Replacing residues in a nanobody against methyltransferase H

The starting design was a nanobody (VHH) modelled against two helical stretches and adjoining loops of bacterial ribosomal RNA large subunit methyltransferase H. Every structure and effect on binding described here was computed, not measured.

Target sequence: MRVEILMVGKYTDKPYRELVDEYLGRCRGRLAVSVVHCRDEAEIRRRIENAERVVALDERGKVLDSMKFAGWISGILRSGLNKLVICLGPSAGLAADIKAAAHEKLALSSFTLNHQLALLVLAEQLYRGLSILAGEPYHKA

Starting design: QVQLVETGGGLVQPGGSLRLSCTASGFTVIDKHMTWYRQAPGKQRELVAVIPRGTTITNYTDSVRGRFTISRDNTKNMVYLQMNSLKPEDTAVYYCNVLFTNSWGQGTQVTVSS

A model of the two together, with the target as the first chain:
Amino acid sequence: MRVEILMVGKYTDKPYRELVDEYLGRCRGRLAVSVVHCRDEAEIRRRIENAERVVALDERGKVLDSMKFAGWISGILRSGLNKLVICLGPSAGLAADIKAAAHEKLALSSFTLNHQLALLVLAEQLYRGLSILAGEPYHKA
Amino acid sequence: QVQLVETGGGLVQPGGSLRLSCTASGFTVIDKHMTWYRQAPGKQRELVAVIPRGTTITNYTDSVRGRFTISRDNTKNMVYLQMNSLKPEDTAVYYCNVLFTNSWGQGTQVTVSS
């Protein structure tokens, strides 16, 4: 099971990159997660044209707490999918046609987040969800 | 080769209904994000409805939500747009397309007029 996170542009802020890589590294062996830095939304469109499952991160999407997000991850892991694509939009948001192609729309928070912070939150929550599913002490509810 | 043929357009009174059909060849409609677009005179082509690949989920532009329904018949390899409660502003040429591609057909004219 692989997860590709698609975002436009490169993150240049080293502290975000290092933390994202740390959390995604902790997911390895349970969930192979990578970030794809797309040049523009045209590249996002090309990558999702034939994708099996597409999730759009949209502030108007379904908001999940950490336990519900862990349940969502469990559902994905049990789905038999080979690959999941998560689209993370620029600060102006994803284009309407990209959102319309999504099988689900999720929100990381009711707050509007800058895209590098959104990526970090997503990476941390993916790891947290895996820790919850494994009964590990990272998550303290 | 990919071909899309739209049918079912016509003249209808405000409040009336029409069903548009899209016949696809050269590919299987369940394997693609299928869409309806429309273009009114003097306007840009706009997305109306999407049925994403491999799912029964449907998405609509706000102006048609609750009035239009996109659907797919996988055995006939067809896509439909059921249009209810039609308004004069729905007057346009309607196009079926594979999302993110330039697989446009000729379109079908829908005219909503008294």

Numbering is sequential along each chain, not an antibody scheme. In the binder's CDR3, Phe100 lay against target Arg45, Ile48, Glu49, Asp97, Ile98 and Ala101. CDR2 covered target Ala100, Ala101 and His103 and reached Asn50 and Lys105, while CDR1 hydrogen-bonded to target Ile48, Glu49 and Asn50.

1. The first candidate changed Thr56 to Asp and Thr58 to Ala in CDR2, where neither threonine steadily touched the target. It was predicted to improve binding and became the running best. The new residues also made no steady contact, and binder Ile57 left target His103, so the contacts do not explain the gain.

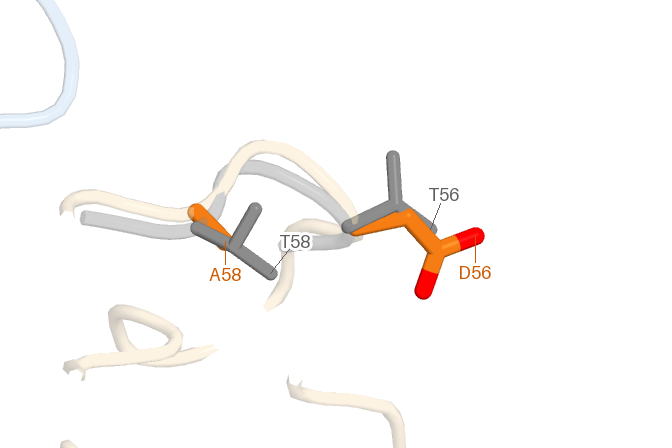
Thr56 to Asp and Thr58 to Ala, with old side chains gray and new ones orange; target residues, blue in close-ups, are too distant to appear. Dashes in these pictures mark polar contacts in a single prediction; the discussion ignores those that don't recur across predictions.

2. Val50 to Lys, Leu99 to Tyr, Phe100 to Pro and Thr101 to Ala came together. Val50 had touched target Ala100, Leu99 target Ala101, and Phe100 both helices, while Thr101 grazed target Glu49. By the model, this candidate was far less likely to bind, and it was dropped. No reliable pose emerged, perhaps partly because proline could not cover the aromatic ring's patch.

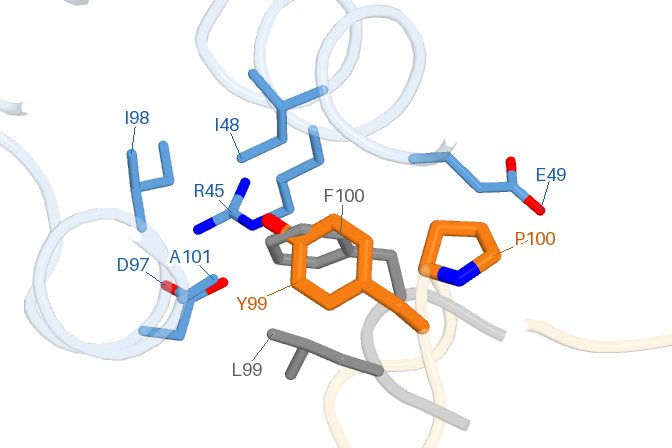
Phe100 to Pro and Leu99 to Tyr, near target Arg45, Glu49, Asp97 and Ala101.

3. In CDR2, Val50 to Asp and Thr55 to Ile replaced residues resting on target Ala100 and His103, respectively. The pair was predicted to impair binding greatly and was discarded. The model could not place the binder with confidence; burying a charge against alanine may have been costly.

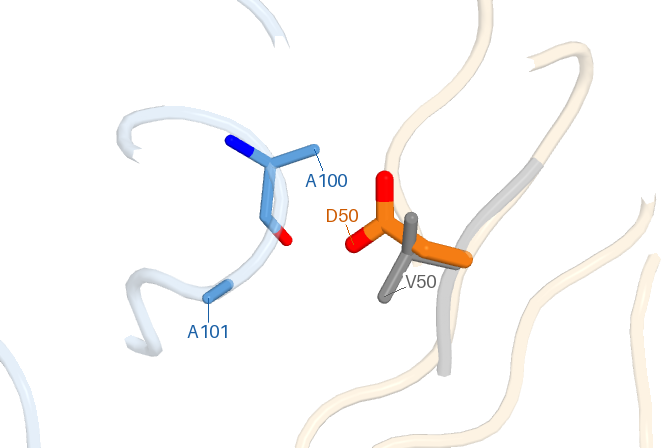
Val50 to Asp, laid onto the earlier pose beside target Ala100 and Ala101.

4. Pro52 to Leu altered a CDR2 residue lying against target Ala101 and His103. This replacement was predicted to improve binding and was carried forward. Leucine kept both partners, possibly filling the space better. Binder Ile57 regained target His103, and binder Leu99 took over from framework Leu47 at target Asp97, although CDR1 lost its hydrogen bonds to target Ile48 and Asn50.

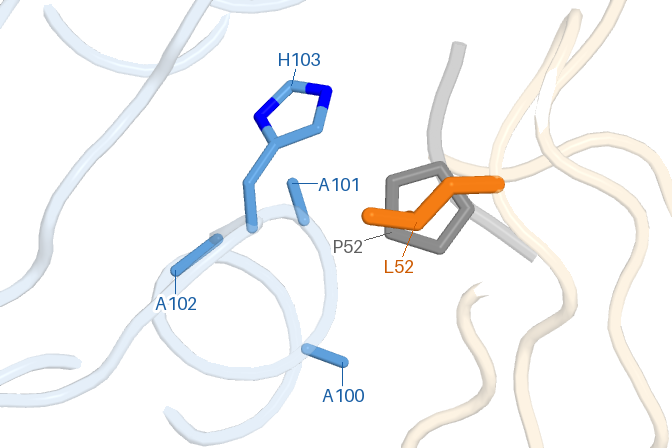
Pro52 to Leu, with target Ala100 through His103.

5. Next came Leu52 to Arg and Phe100 to Leu. Leu52 had covered target Ala101 and His103, and Phe100 had bridged the helices. Binding was much less likely, by the model, so the running best stood. Arg52 hydrogen-bonded to the target backbone from Ala100 to Ala102, and Leu100 still reached both helices. However, binder His33, Val50 and Ile57 lost contacts, suggesting a poorer overall fit.

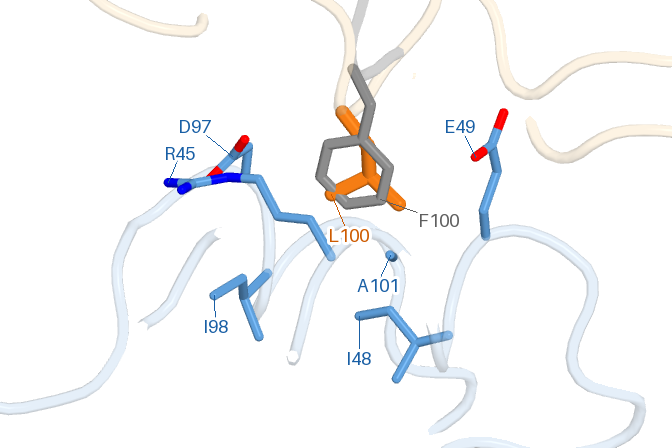
Phe100 to Leu, among target Arg45, Ile48, Glu49, Asp97, Ile98 and Ala101.

6. Asp31 to Arg reversed the charge of a CDR1 residue with no steady target contact. Predicted binding was essentially unchanged, and the running best stayed. Arginine found no lasting partner either, which probably explains why the charge mattered little.

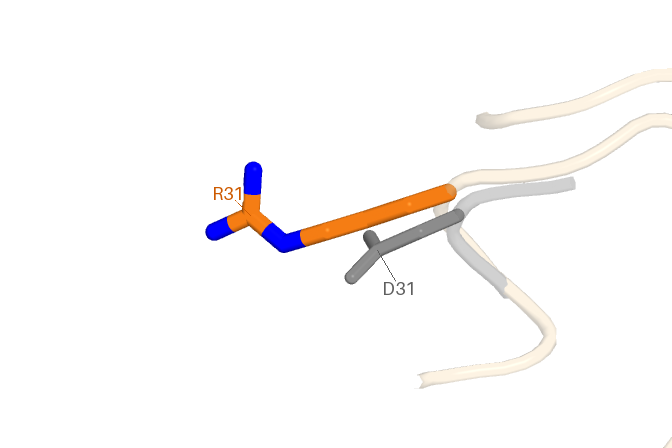
Asp31 to Arg, with no target residue near enough to draw.

7. This candidate combined Leu52 to Val, Arg53 to Ser, Ile57 to Thr and Phe100 to Asn. Leu52 and Ile57 had shared target His103, Arg53 had hydrogen-bonded to the backbone of target Asn50, and Phe100 had spanned the helices. The set was predicted to impair binding severely and was not kept. It gave no dependable pose, plausibly because several contacting side chains shrank at once.

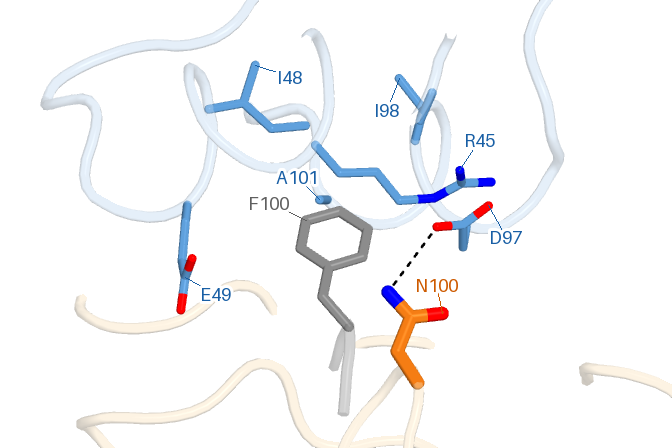
Phe100 to Asn, near target Arg45, Ile48, Asp97 and Ala101.

8. Ile30 to Asn changed a CDR1 residue that lacked a steady target partner. The model found the candidate about as likely to bind as the running best, which remained. Asparagine likewise made no regular contact, so polarity here seemed unimportant.

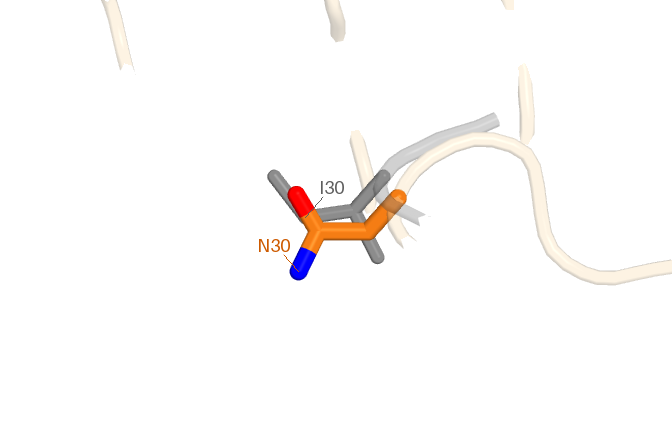
Ile30 to Asn, with the target too distant to draw.

9. Asn59 to Ser accompanied Phe100 to Leu. Asn59, in CDR2, had hydrogen-bonded to the backbone of target Ala100 and Ala102, while Phe100 lay across the helices. The model rated binding far less likely, and both replacements were dropped. The pose was uncertain; serine may have been too short for those bonds, and leucine a poor substitute for a flat ring.

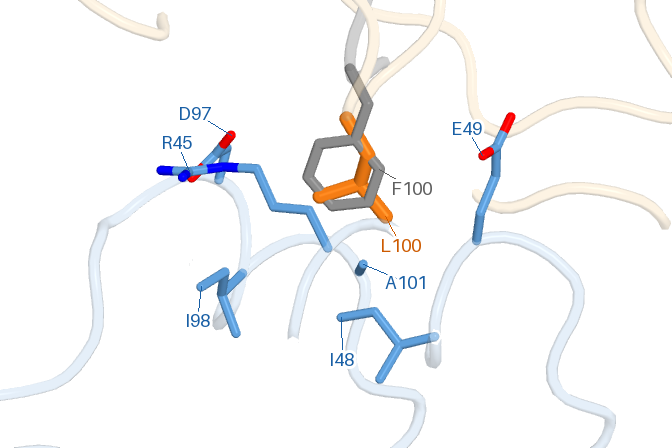
Phe100 to Leu, beside target Ile48, Glu49, Ile98 and Ala101.

10. Ile30 to Asn, Asp31 to Arg, His33 to Asn and Val50 to Ala were made together. The first two sites had no steady contacts, His33 had hydrogen-bonded to the backbone of target Glu49, and Val50 had touched target Ala100. Predicted to improve binding, this candidate became the running best. Asn33 only brushed target Glu49 and Ala101, Ala50 stayed on target Ala100, and binder Arg53 gained a hydrogen bond to the backbone of target Ala51. Since the first two replacements had changed little alone, the smaller residues at 33 and 50 may have let CDR2 settle better, though neither was tested separately.

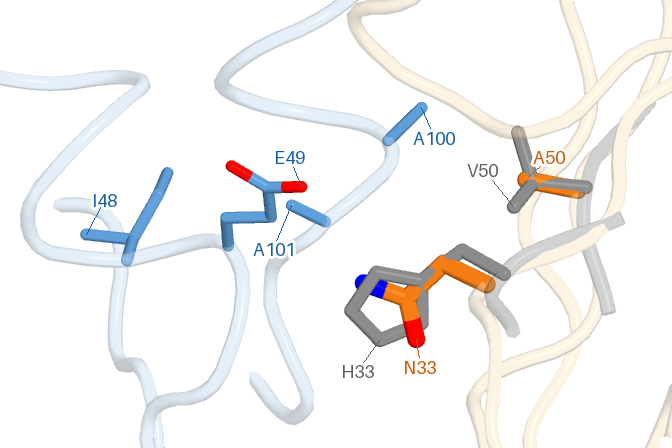
His33 to Asn and Val50 to Ala, with target Ile48, Glu49, Ala100 and Ala101.

11. Asn33 to His, Ala50 to Val, Leu52 to Pro and Asp56 to Thr restored starting residues. Asn33 had skimmed the target, Ala50 had met target Ala100, Leu52 had covered target Ala101 and His103, and Asp56 had no steady partner. The combination was predicted to impair binding sharply and was set aside. CDR1 recovered its original hydrogen bonds, but binder Arg53, Ile57 and Leu99 lost target Ala51, His103 and Asp97, respectively. Those contacts may have mattered more than the recovered bonds.

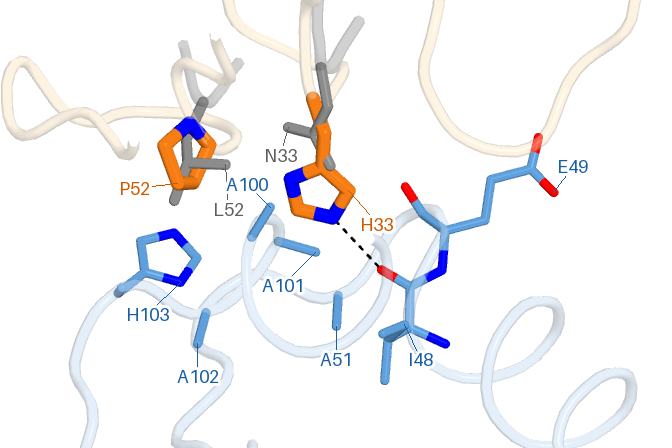
Leu52 to Pro and Asn33 to His, near target Ile48, Glu49, Ala101 and His103.

12. Asn59 to Ser was paired with Leu99 to Ser. Asn59 had bonded to the backbone of target Ala100 and Ala102, and Leu99 had leaned on target Asp97 and Ala101. By the model, the candidate was less likely to bind, and the running best held. Ser59 scarcely reached target Ala100 and Lys105, and Ser99 made no steady contact, suggesting that serine was too short.

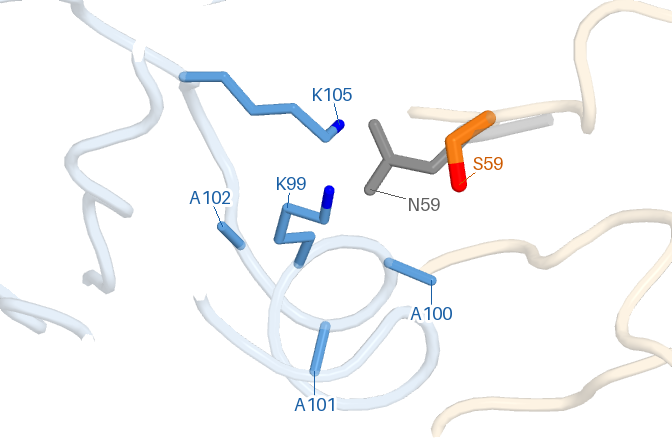
Asn59 to Ser, with target Ala100, Ala102 and Lys105.

13. Asn33 to Leu and Leu52 to Tyr followed. Asn33 had grazed target Glu49 and Ala101, while Leu52 sat on target Ala101 and His103. These replacements were predicted to impair binding heavily and were abandoned. No convincing pose was found, perhaps because the added bulk crowded the surface around target Ala101.

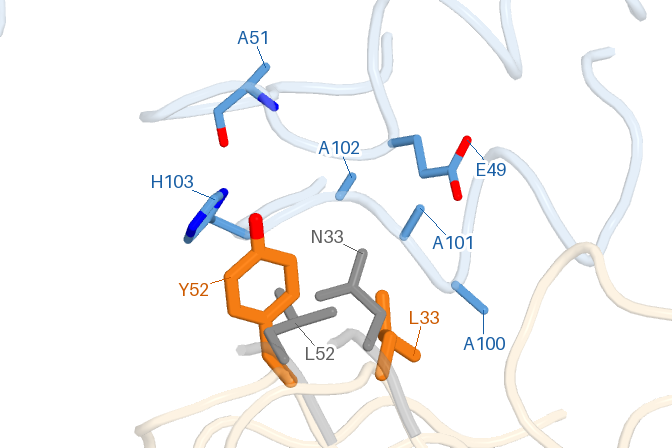
Leu52 to Tyr and Asn33 to Leu, near target Glu49, Ala101 and His103.

14. Ile57 to Asn and Asn59 to Arg replaced residues that had, respectively, touched target His103 and bonded to the backbone of target Ala100 and Ala102. The model judged binding much less likely, leaving the running best in place. Arg59 rested on target Ala100 and hydrogen-bonded to the backbone of Ala102 and His103, but Asn57 had no steady contact. Lost nonpolar packing, or a positive charge near target Lys105, could have been responsible.

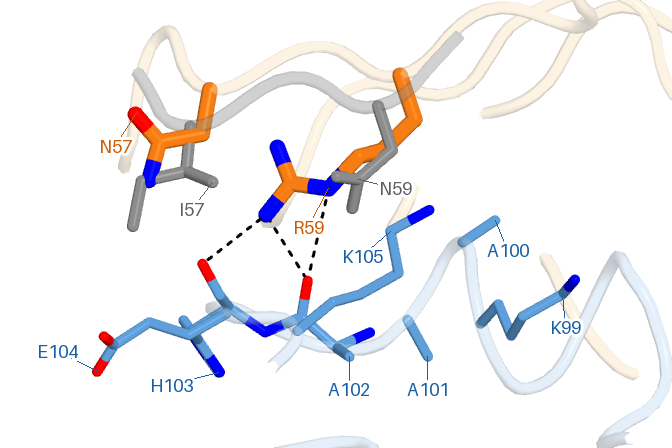
Asn59 to Arg and Ile57 to Asn, with target Lys99 through Lys105.

15. Arg53 to Tyr came with Phe100 to Leu. Arg53 had bonded to the backbone of target Asn50 and Ala51, and Phe100 had covered both helices. The pair was predicted to impair binding greatly and was not adopted. Tyr53 only brushed those loop residues, and Leu100 missed target Ile98 and Ala101. These losses probably outweighed binder Leu99's new contact with target Ala100.

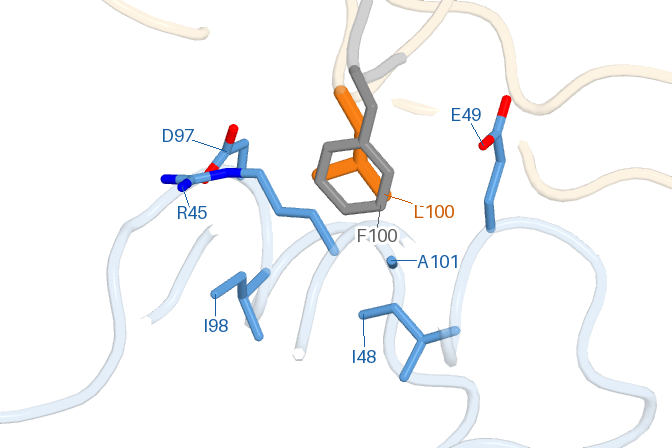
Phe100 to Leu, facing target Arg45, Ile48, Glu49, Asp97, Ile98 and Ala101.

The best design overall was candidate 10, which had a confidently modelled interface and was predicted to be far more likely to bind than the start. It carried Ile30 to Asn, Asp31 to Arg, His33 to Asn, Val50 to Ala, Pro52 to Leu, Thr56 to Asp and Thr58 to Ala.

Final design: QVQLVETGGGLVQPGGSLRLSCTASGFTVNRKNMTWYRQAPGKQRELVAAILRGTDIANYTDSVRGRFTISRDNTKNMVYLQMNSLKPEDTAVYYCNVLFTNSWGQGTQVTVSS

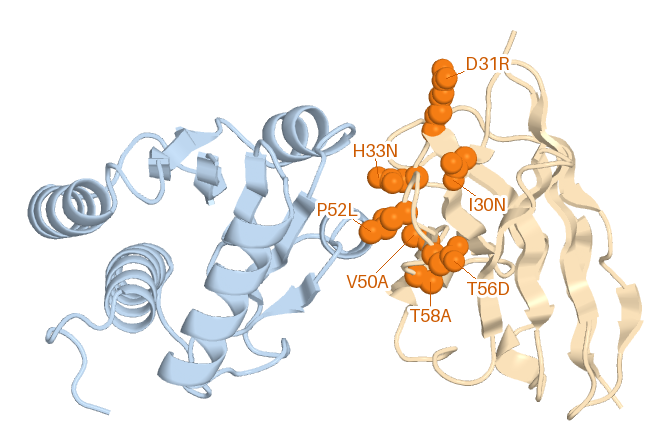
The final complex, with the target pale blue, the binder pale orange and side chains that differ from the start as orange spheres.

For this target, the predictions favor nonpolar packing flanked by hydrogen bonds to the target backbone. On the binder, that means aromatic Phe100 across both helices, Leu99 beside it, a small nonpolar residue at 50 over target Ala100, and aliphatic Leu52 and Ile57 against target His103. Of the gains, only leucine at 52 was isolated. Binder Arg53 supplies a long hydrogen-bond donor for target Asn50 and Ala51, and binder Asn59 an amide for target Ala100 and Ala102. Binder positions 30 and 31 appear tolerant, and CDR1's starting hydrogen bonds dispensable.

The warnings are less certain, because each comes from combined replacements. The predictions favor keeping Phe100, since every candidate without it fared far worse, and avoiding charge at binder position 50, arginine or tyrosine at 52, and short polar substitutes at 53, 57, 59 and 99.